# Side-chain swaps in a minibinder against dihydrofolate reductase

The target was a bacterial dihydrofolate reductase, the enzyme that reduces dihydrofolate to tetrahydrofolate. Its site combined helices, strands and loops, with both hydrophobic and charged side chains.

Target sequence: MRISAIAAIDQRGVLGKNNTIPWHLPADLKYFKKITLNHAVVMGSKTYASIGKPLPHRTNIILSKNPKYSAEGCLVFSSPKESIDYAKNHGIEEFFVIGGAQIFKAFWPSITKIYLTKIDTIVEGGDTWFPSLGSEWTLTNSDCFTADEKNPYDYCFCEYIKHNG

Starting minibinder, 71 residues: RPPALDEEGADRLERIISEMPDVDAEAFRQFRSSRPVNEDSFDEFLKESVAGPLARAALMEAFDDLMEEQQ

Predicted starting complex, target first:
């Protein structure tokens, strides 16, 4: 089973500001669907609160240490290990960590592939960052696009693979 | 002219929005009462009224699925 992260960041690695982002990039919304569709996604309870319903056609997993936490249509686990064990026992081939920042950090030792959208902007006063990529990460694909009428930023869809085995 | 959701599709989209705590369902009701709900107008609604990227992704996917169903 592969454990992947998927995220969009500004030039400095900012994921967000006050649980929001100032950019609107429809191309990235479509990319997120394309990459994660028919797979498992794992998120924190704060991230799930922002969408309120399970993402369709995906196994939705929420991490919460609150033993009373539940969400209709979702699986809830208290630790990364429990969620990973579940995924392995149910034949899940790829498992996407979709955020927030604390969830990326919690899964970081287990993540071996990163789908990273790099958006050519700088978010003033960002308060949430994606982990820094060290030398163990190799860029294996990069597809870059210029701004257009609906997507007002330049952006690249990047893939990284961890090579330290 | 981009194709728009019919009344059934817009009703279903409104129900989805009403169950999302951080999205203003009344804003959507006002939006749909004054404009056709098509790809362009709904993109503007998402940008103006929906703060998080995952919520925008979920709603864009719902819109796309509803458009495909109505053919």
């Amino acid at each position: 089973m592969r454990i992947s992260a998927i995220a969009a960041i500004d030039q400095r690695g900012v994921l967000g500001k006050n649980n929001t982002i100032p950019w609107h990039l429809p191309a990235d919304l479509k990319y997120f669907k394309k990459i994660t569709l028919n797979h498992a996604v794992v998120m924190g309870s704060k991230t799930y609160a922002s969408i309120g319903k399970p993402l369709p056609h995906r196994t939705n997993i929420i991490l919460s240490k609150n033993p009373k936490y539940s969400a209709e249509g979702c699986l809830v686990f208290s630790s990364p290990k429990e969620s990973i064990d579940y995924a392995k026992n149910h034949g899940i081939e790829e498992f996407f960590v979709i955020g927030g920042a604390q969830i990326f950090k919690a899964f970081w030792p287990s993540i071996t592939k990163i789908y990273l959208t790099k958006i050519d902007t700088i978010v003033e006063g960002g308060d949430t960052w994606f982990p820094s990529l060290g030398s163990e990460w190799t860029l294996t694909n990069s597809d870059c696009f210029t701004a257009d009428e609906k997507n007002p930023y330049d952006y690249c869809f990047c893939e990284y693979i961890k090579h330290n085995g | 002219r981009p194709p728009a959701l019919d009344e059934e599709g817009a009703d279903r989209l409104e129900r989805i929005i009403s169950e999302m705590p951080d999205v203003d369902a009344e804003a959507f009701r006002q939006f749909r009462s004054s404009r056709p709900v098509n790809e362009d107008s709904f993109d503007e609604f998402l940008k103006e009224s929906v703060a998080g990227p995952l919520a925008r992704a979920a709603l864009m996917e719902a819109f796309d699925d509803l458009m495909e169903e109505q053919q």

All structures and binding outcomes here were computed predictions, not laboratory measurements. In each round, a script made swaps in the binder, working from the best design so far.

## Round 1: lysine 47 to arginine, glutamate 61 to serine

Binder Lys47 rested on target His24, while Glu61 touched target Lys33 and formed a salt bridge with Arg58. Computed against the start, the swaps were negative for binding and were dropped. Arg47 kept its contact, and Ser61 touched target Pro56 and hydrogen-bonded to Arg58. Losing the charge pair probably outweighed contacts gained elsewhere.

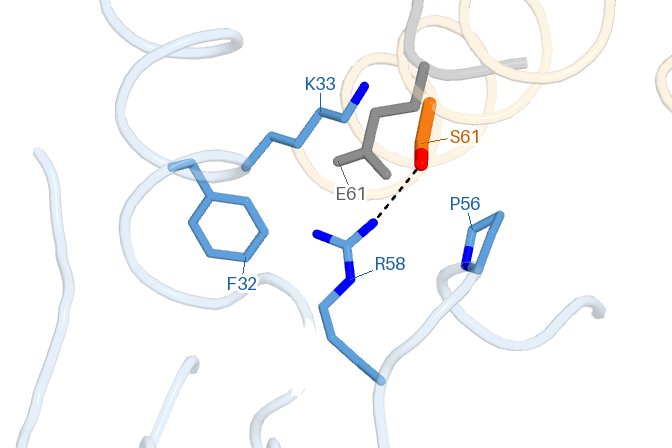
Glutamate 61 (old side chain, gray) to serine (new, orange), with target Lys33, Pro56 and Arg58 (blue). Each close-up shows one of several predicted models, with close polar atoms joined by dashes; a bond that most other predictions lack is treated as absent in the text.

## Round 2: aspartate 43 to histidine

Asp43, in binder helix 3, hydrogen-bonded to target His24. The swap stabilized the predicted complex and was kept. His43 preserved the bond and reached target Pro26, and binder Leu46 settled against target His24, suggesting a closer fit.

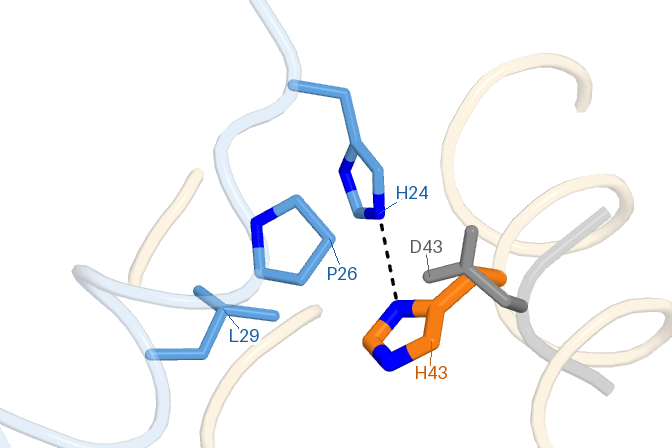
Aspartate 43 to histidine, with target His24 and Pro26.

## Round 3: arginine 56 to methionine

Arg56, in binder helix 4, hydrogen-bonded to target His24 and the Trp23 backbone, and lay against His24 and Leu29. With methionine, predicted affinity fell sharply. Only the Leu29 contact survived, presumably because methionine's side chain cannot donate hydrogen bonds.

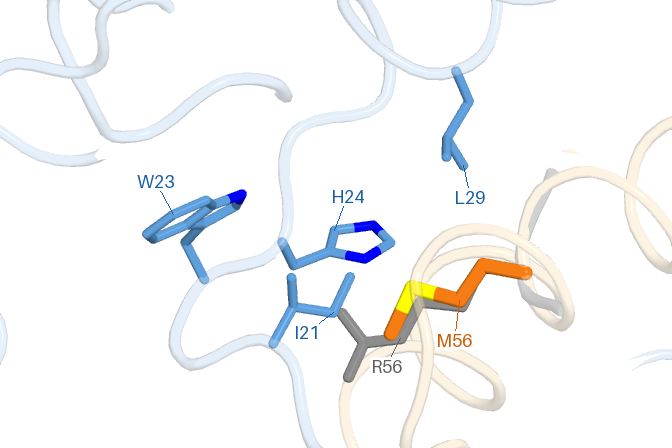
Arginine 56 to methionine, with target Trp23, His24 and Leu29.

## Round 4: leucine 46 to valine, alanine 55 to isoleucine

Binder Leu46 leaned on target His24, and Ala55 grazed target Ser50 and Ile51. The swaps were predicted to make the design bind far worse. No reliable pose emerged, so contacts could not explain the loss.

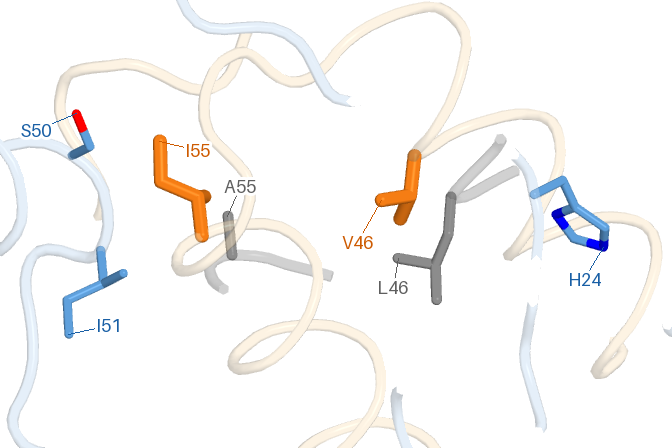
Leucine 46 to valine and alanine 55 to isoleucine, with target His24, Ser50 and Ile51.

## Round 5: proline 53 to leucine, leucine 54 to lysine

In binder helix 4, Pro53 touched target Ile21, and Leu54 sat against target Phe32 and Ile98. The computed outcome was strongly negative for binding. Leu53 kept its contact, while Lys54 added target Thr47 and a hydrogen bond to the Ile98 backbone. A charge among hydrophobic residues was the likelier problem, though neither swap was tested alone.

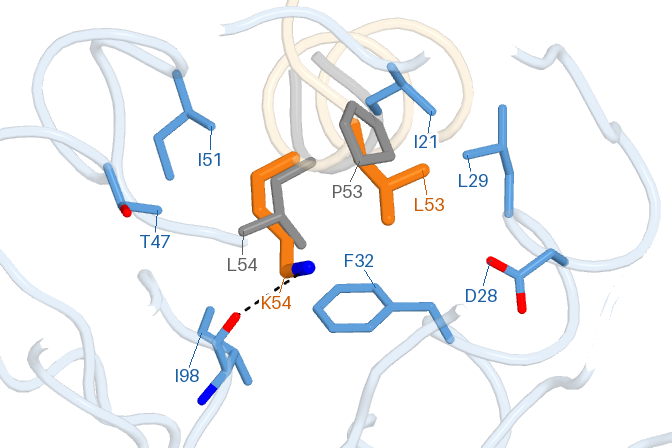
Proline 53 to leucine and leucine 54 to lysine, with target Ile21, Phe32 and Ile98.

## Round 6: leucine 46 to glutamine, alanine 55 to asparagine

Polar amides replaced binder Leu46, against target His24, and Ala55, near target Ser50 and Ile51. They greatly destabilized the modelled complex. The binder could not be placed with confidence, leaving the cause open.

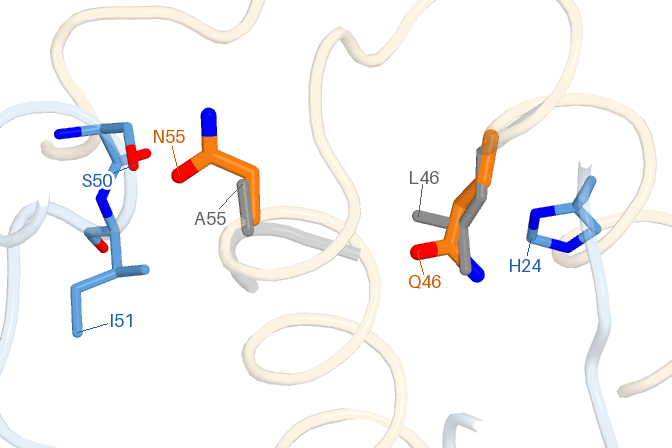
Leucine 46 to glutamine and alanine 55 to asparagine, overlaid on the earlier pose, with target His24, Ser50 and Ile51.

## Round 7: alanine 55 to phenylalanine, aspartate 65 to glutamate

Binder Ala55 skimmed target Ser50 and Ile51, as Asp65 did target Lys33 and Pro56. With these swaps, predicted affinity fell steeply. There was no dependable pose to inspect, although the ring may have lacked room.

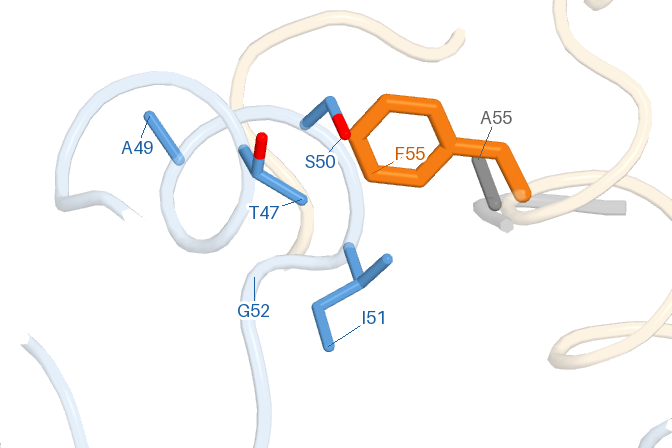
Alanine 55 to phenylalanine, overlaid on the earlier pose, with target Ser50 and Ile51.

## Round 8: lysine 47 to alanine, proline 53 to arginine

Binder Lys47 contacted target His24, and Pro53 contacted target Ile21. The swaps made the design bind better in the prediction, and both were kept. Ala47 retained its contact, while Arg53 reached target Ala7 and Ala8 and formed a salt bridge with Asp28. Binder Arg56 also picked up target Ile21. The new charge pair plausibly helped, but its share was not isolated.

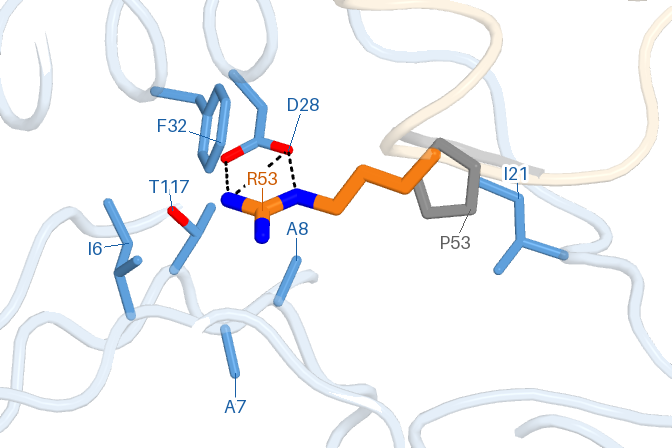
Proline 53 to arginine, with target Ala7, Ala8 and Asp28.

## Round 9: glutamate 39 to glutamine

Glu39, in binder helix 3, only brushed target Lys30. The computed outcome was flat for binding, and the swap was not kept. Gln39 made no lasting contact, suggesting that this charge contributed little.

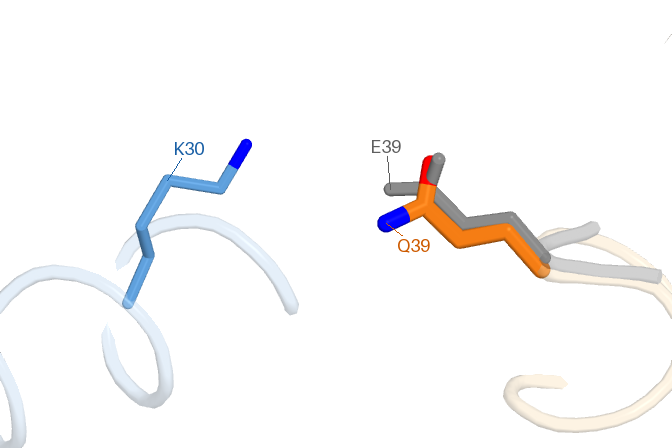
Glutamate 39 to glutamine, with target Lys30.

## Round 10: glutamate 19 to aspartate

Glu19, in binder helix 1, made marginal contact with target Lys53. The swap left predicted stability about unchanged and was set aside. Asp19 merely grazed target Gly52, so neither acid seemed to matter much.

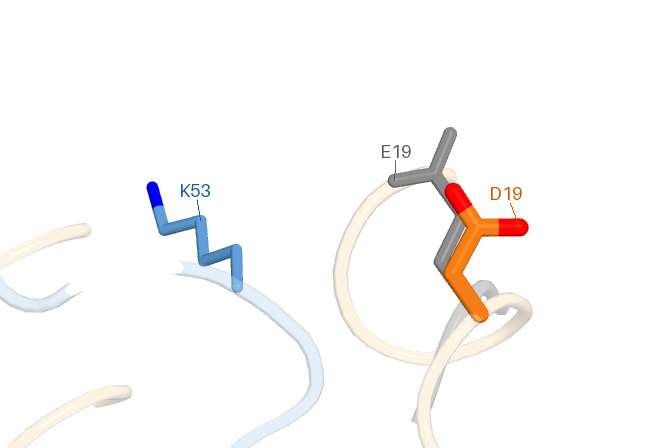
Glutamate 19 to aspartate, with target Lys53.

## Round 11: arginine 53 to glutamate

Binder Arg53 touched target Ala7 and Ala8 and paired with Asp28. With the charge reversed, predicted affinity fell. Glu53 lay against target Ile21, close to Asp28, where repulsion probably replaced attraction.

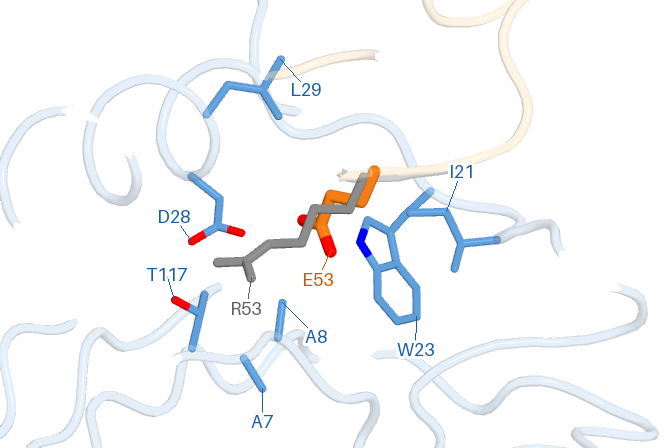
Arginine 53 to glutamate, with target Ala7, Ile21 and Asp28.

## Round 12: arginine 53 to lysine, arginine 56 to proline

Binder Arg53 paired with target Asp28, and Arg56 hydrogen-bonded to target Trp23 and His24. The variant was predicted to bind much worse. Lys53 kept the salt bridge, but Pro56 touched only target Leu29, and binder Ala51 lost its backbone bond to target Ile21. Proline, which cannot donate hydrogen bonds and can distort helices, was the likelier cause.

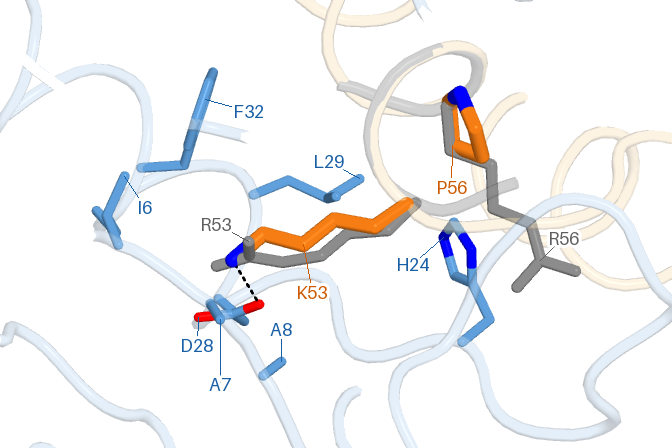
Arginine 53 to lysine and arginine 56 to proline, with target His24, Asp28 and Leu29.

## Round 13: proline 21 to valine, arginine 56 to tryptophan

Pro21, in a binder loop, grazed target Ala49, while Arg56 bonded to target Trp23 and His24. The computed result was strongly negative for binding. Val21 met target Ala49, and Trp56 covered target Trp23, His24 and Leu29 without hydrogen bonds. Binder His43 also lost its bond to target His24, and Leu46 its contact there. Bulk apparently could not replace arginine's polar interactions.

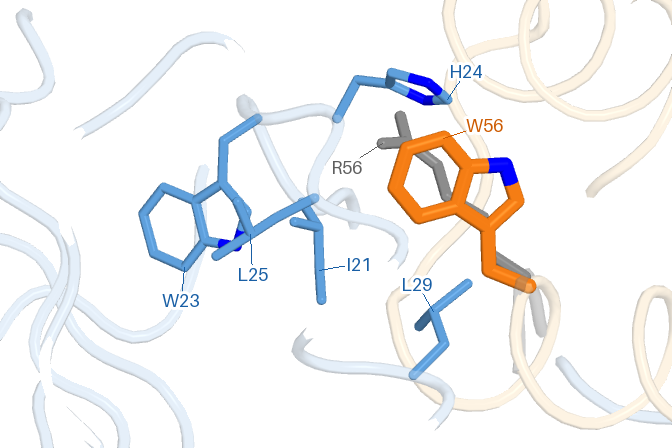
Arginine 56 to tryptophan, with target Trp23, His24 and Leu29.

## Round 14: isoleucine 16 to valine, alanine 55 to isoleucine

Binder Ile16 lightly touched target Lys53, as Ala55 did target Ser50 and Ile51. The swaps destabilized the predicted complex. Val16 stayed marginal, Ile55 pressed on target Ser50, and binder Arg56 lost contact with target Ile21. Extra bulk at position 55 may have nudged helix 4.

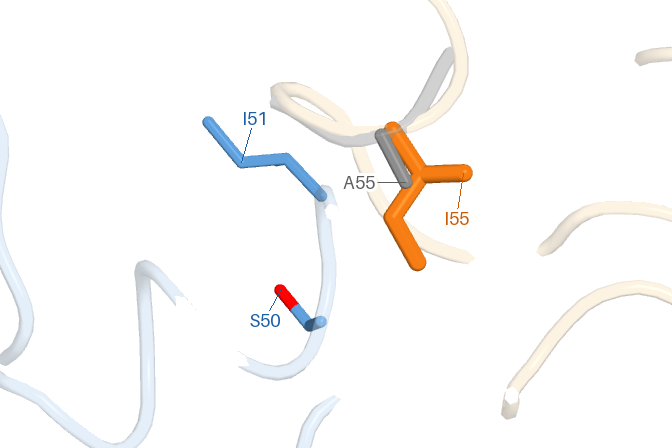
Alanine 55 to isoleucine, with target Ser50 and Ile51.

## Round 15: alanine 51 to proline, aspartate 65 to isoleucine

The backbone of binder loop residue Ala51 hydrogen-bonded to target Thr20 and Ile21, while Asp65 scarcely reached target Pro56. With the swaps, predicted affinity rose, and both were kept. Pro51 lost the bond to target Thr20 but still touched it and kept the Ile21 bond. Ile65 settled onto target Pro56. A stiffer loop, added hydrophobic contact or both could explain the gain.

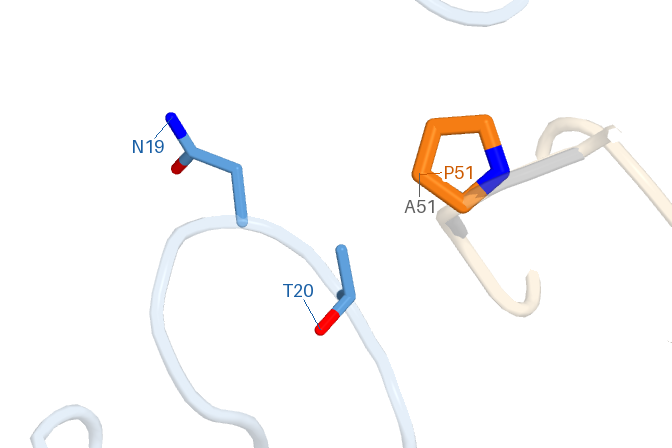
Alanine 51 to proline, with target Asn19 and Thr20.

## Round 16: glutamate 61 to glutamine

Binder Glu61 lay against target Lys33 and paired with Arg58. Glutamine was predicted to make the design bind far worse. No trustworthy pose resulted, but the similar size of the two side chains pointed to the lost charge.

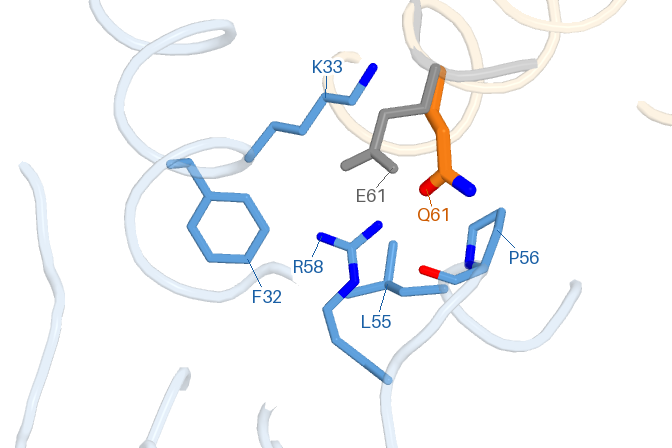
Glutamate 61 to glutamine, overlaid on the earlier pose, with target Lys33 and Arg58.

## Round 17: aspartate 6 to threonine

Asp6, in a binder loop, had no persistent target contact. The computed outcome was flat, and the swap was not kept. Thr6 made none either, probably being too far from the interface.

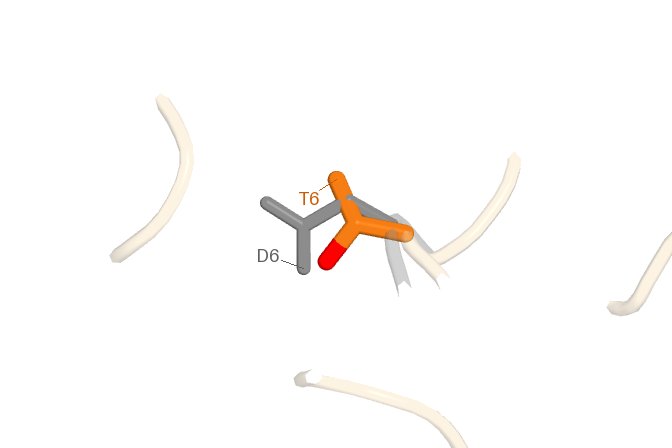
Aspartate 6 to threonine, with no target residue near enough to draw.

## Round 18: glycine 52 to asparagine, glutamate 61 to glutamine

Binder loop residue Gly52 brushed target Asn19 and Ile21, and Glu61 paired with target Arg58. The swaps destabilized the modelled complex. Asn52 made only glancing contacts, and Gln61 reduced the salt bridge to a hydrogen bond. A new bridge from binder Asp64 to target Lys33 apparently did not compensate.

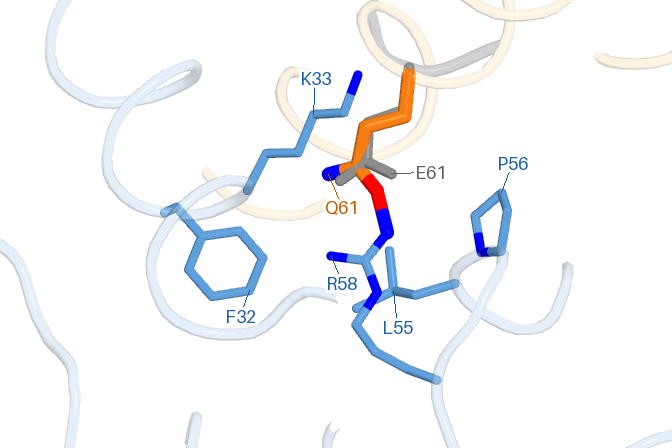
Glutamate 61 to glutamine, with target Lys33 and Arg58.

## Round 19: glutamate 61 to glutamine, isoleucine 65 to aspartate

Binder Glu61 paired with target Arg58, and Ile65 rested on target Pro56. With both replaced, predicted affinity fell. Gln61 touched target Lys33 and Pro56 and hydrogen-bonded to Arg58, while Asp65 hardly reached the target. The missing salt bridge again seemed important, though contacts did not explain why glutamine alone had fared worse.

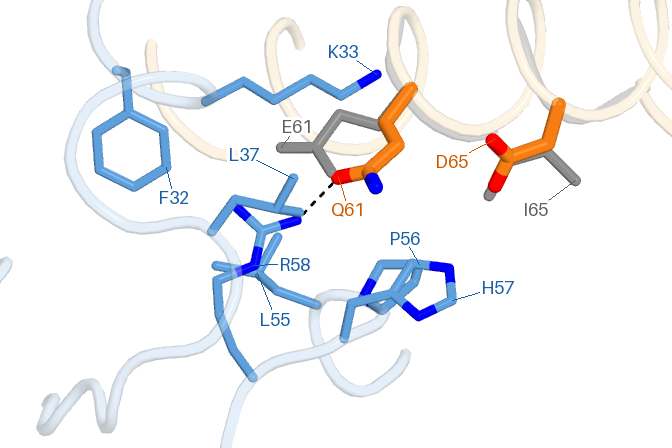
Glutamate 61 to glutamine and isoleucine 65 to aspartate, with target Lys33, Pro56 and Arg58.

## The final design

The best design came from round 15 and carried five swaps: aspartate 43 to histidine, lysine 47 to alanine, alanine 51 to proline, proline 53 to arginine and aspartate 65 to isoleucine. It was predicted to bind far better than the start, with a confidently modelled interface.

Final sequence: RPPALDEEGADRLERIISEMPDVDAEAFRQFRSSRPVNEDSFHEFLAESVPGRLARAALMEAFDILMEEQQ

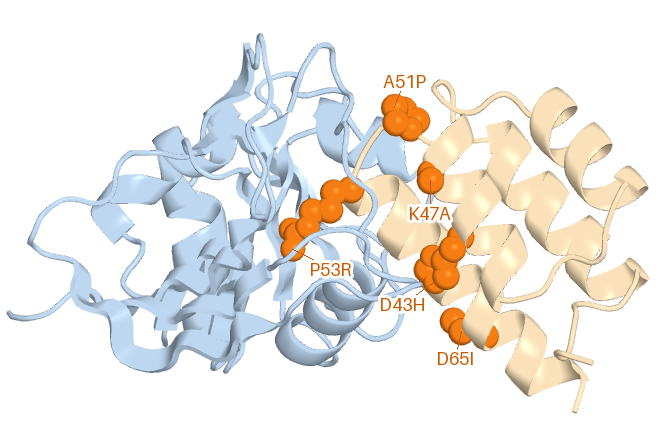
The final complex, with the target pale blue, the binder pale orange and side chains that differ from the start as orange spheres.

## What this target wants from a binder

The predictions favored an interface carried mainly by binder helix 4. Its key polar residues were Arg53 opposite target Asp28, Arg56 bonding to target Trp23 and His24, and Glu61 pairing with target Arg58. Hydrophobic support came from Leu54 against target Phe32 and Ile98, and Ile65 against target Pro56. Outside that helix, the favored design had His43 and Leu46 beside target His24, and Pro51 bonded through its backbone to target Ile21. Of the retained swaps, only His43 was tested alone.

The predictions disfavored replacing binder Arg56, neutralizing Glu61 or putting an acid at position 53. Variants with lysine at 54, a replacement for Leu46 or a larger residue than alanine at 55 also fared worse, though always alongside another swap. The swaps at binder positions 6, 19 and 39 made little predicted difference.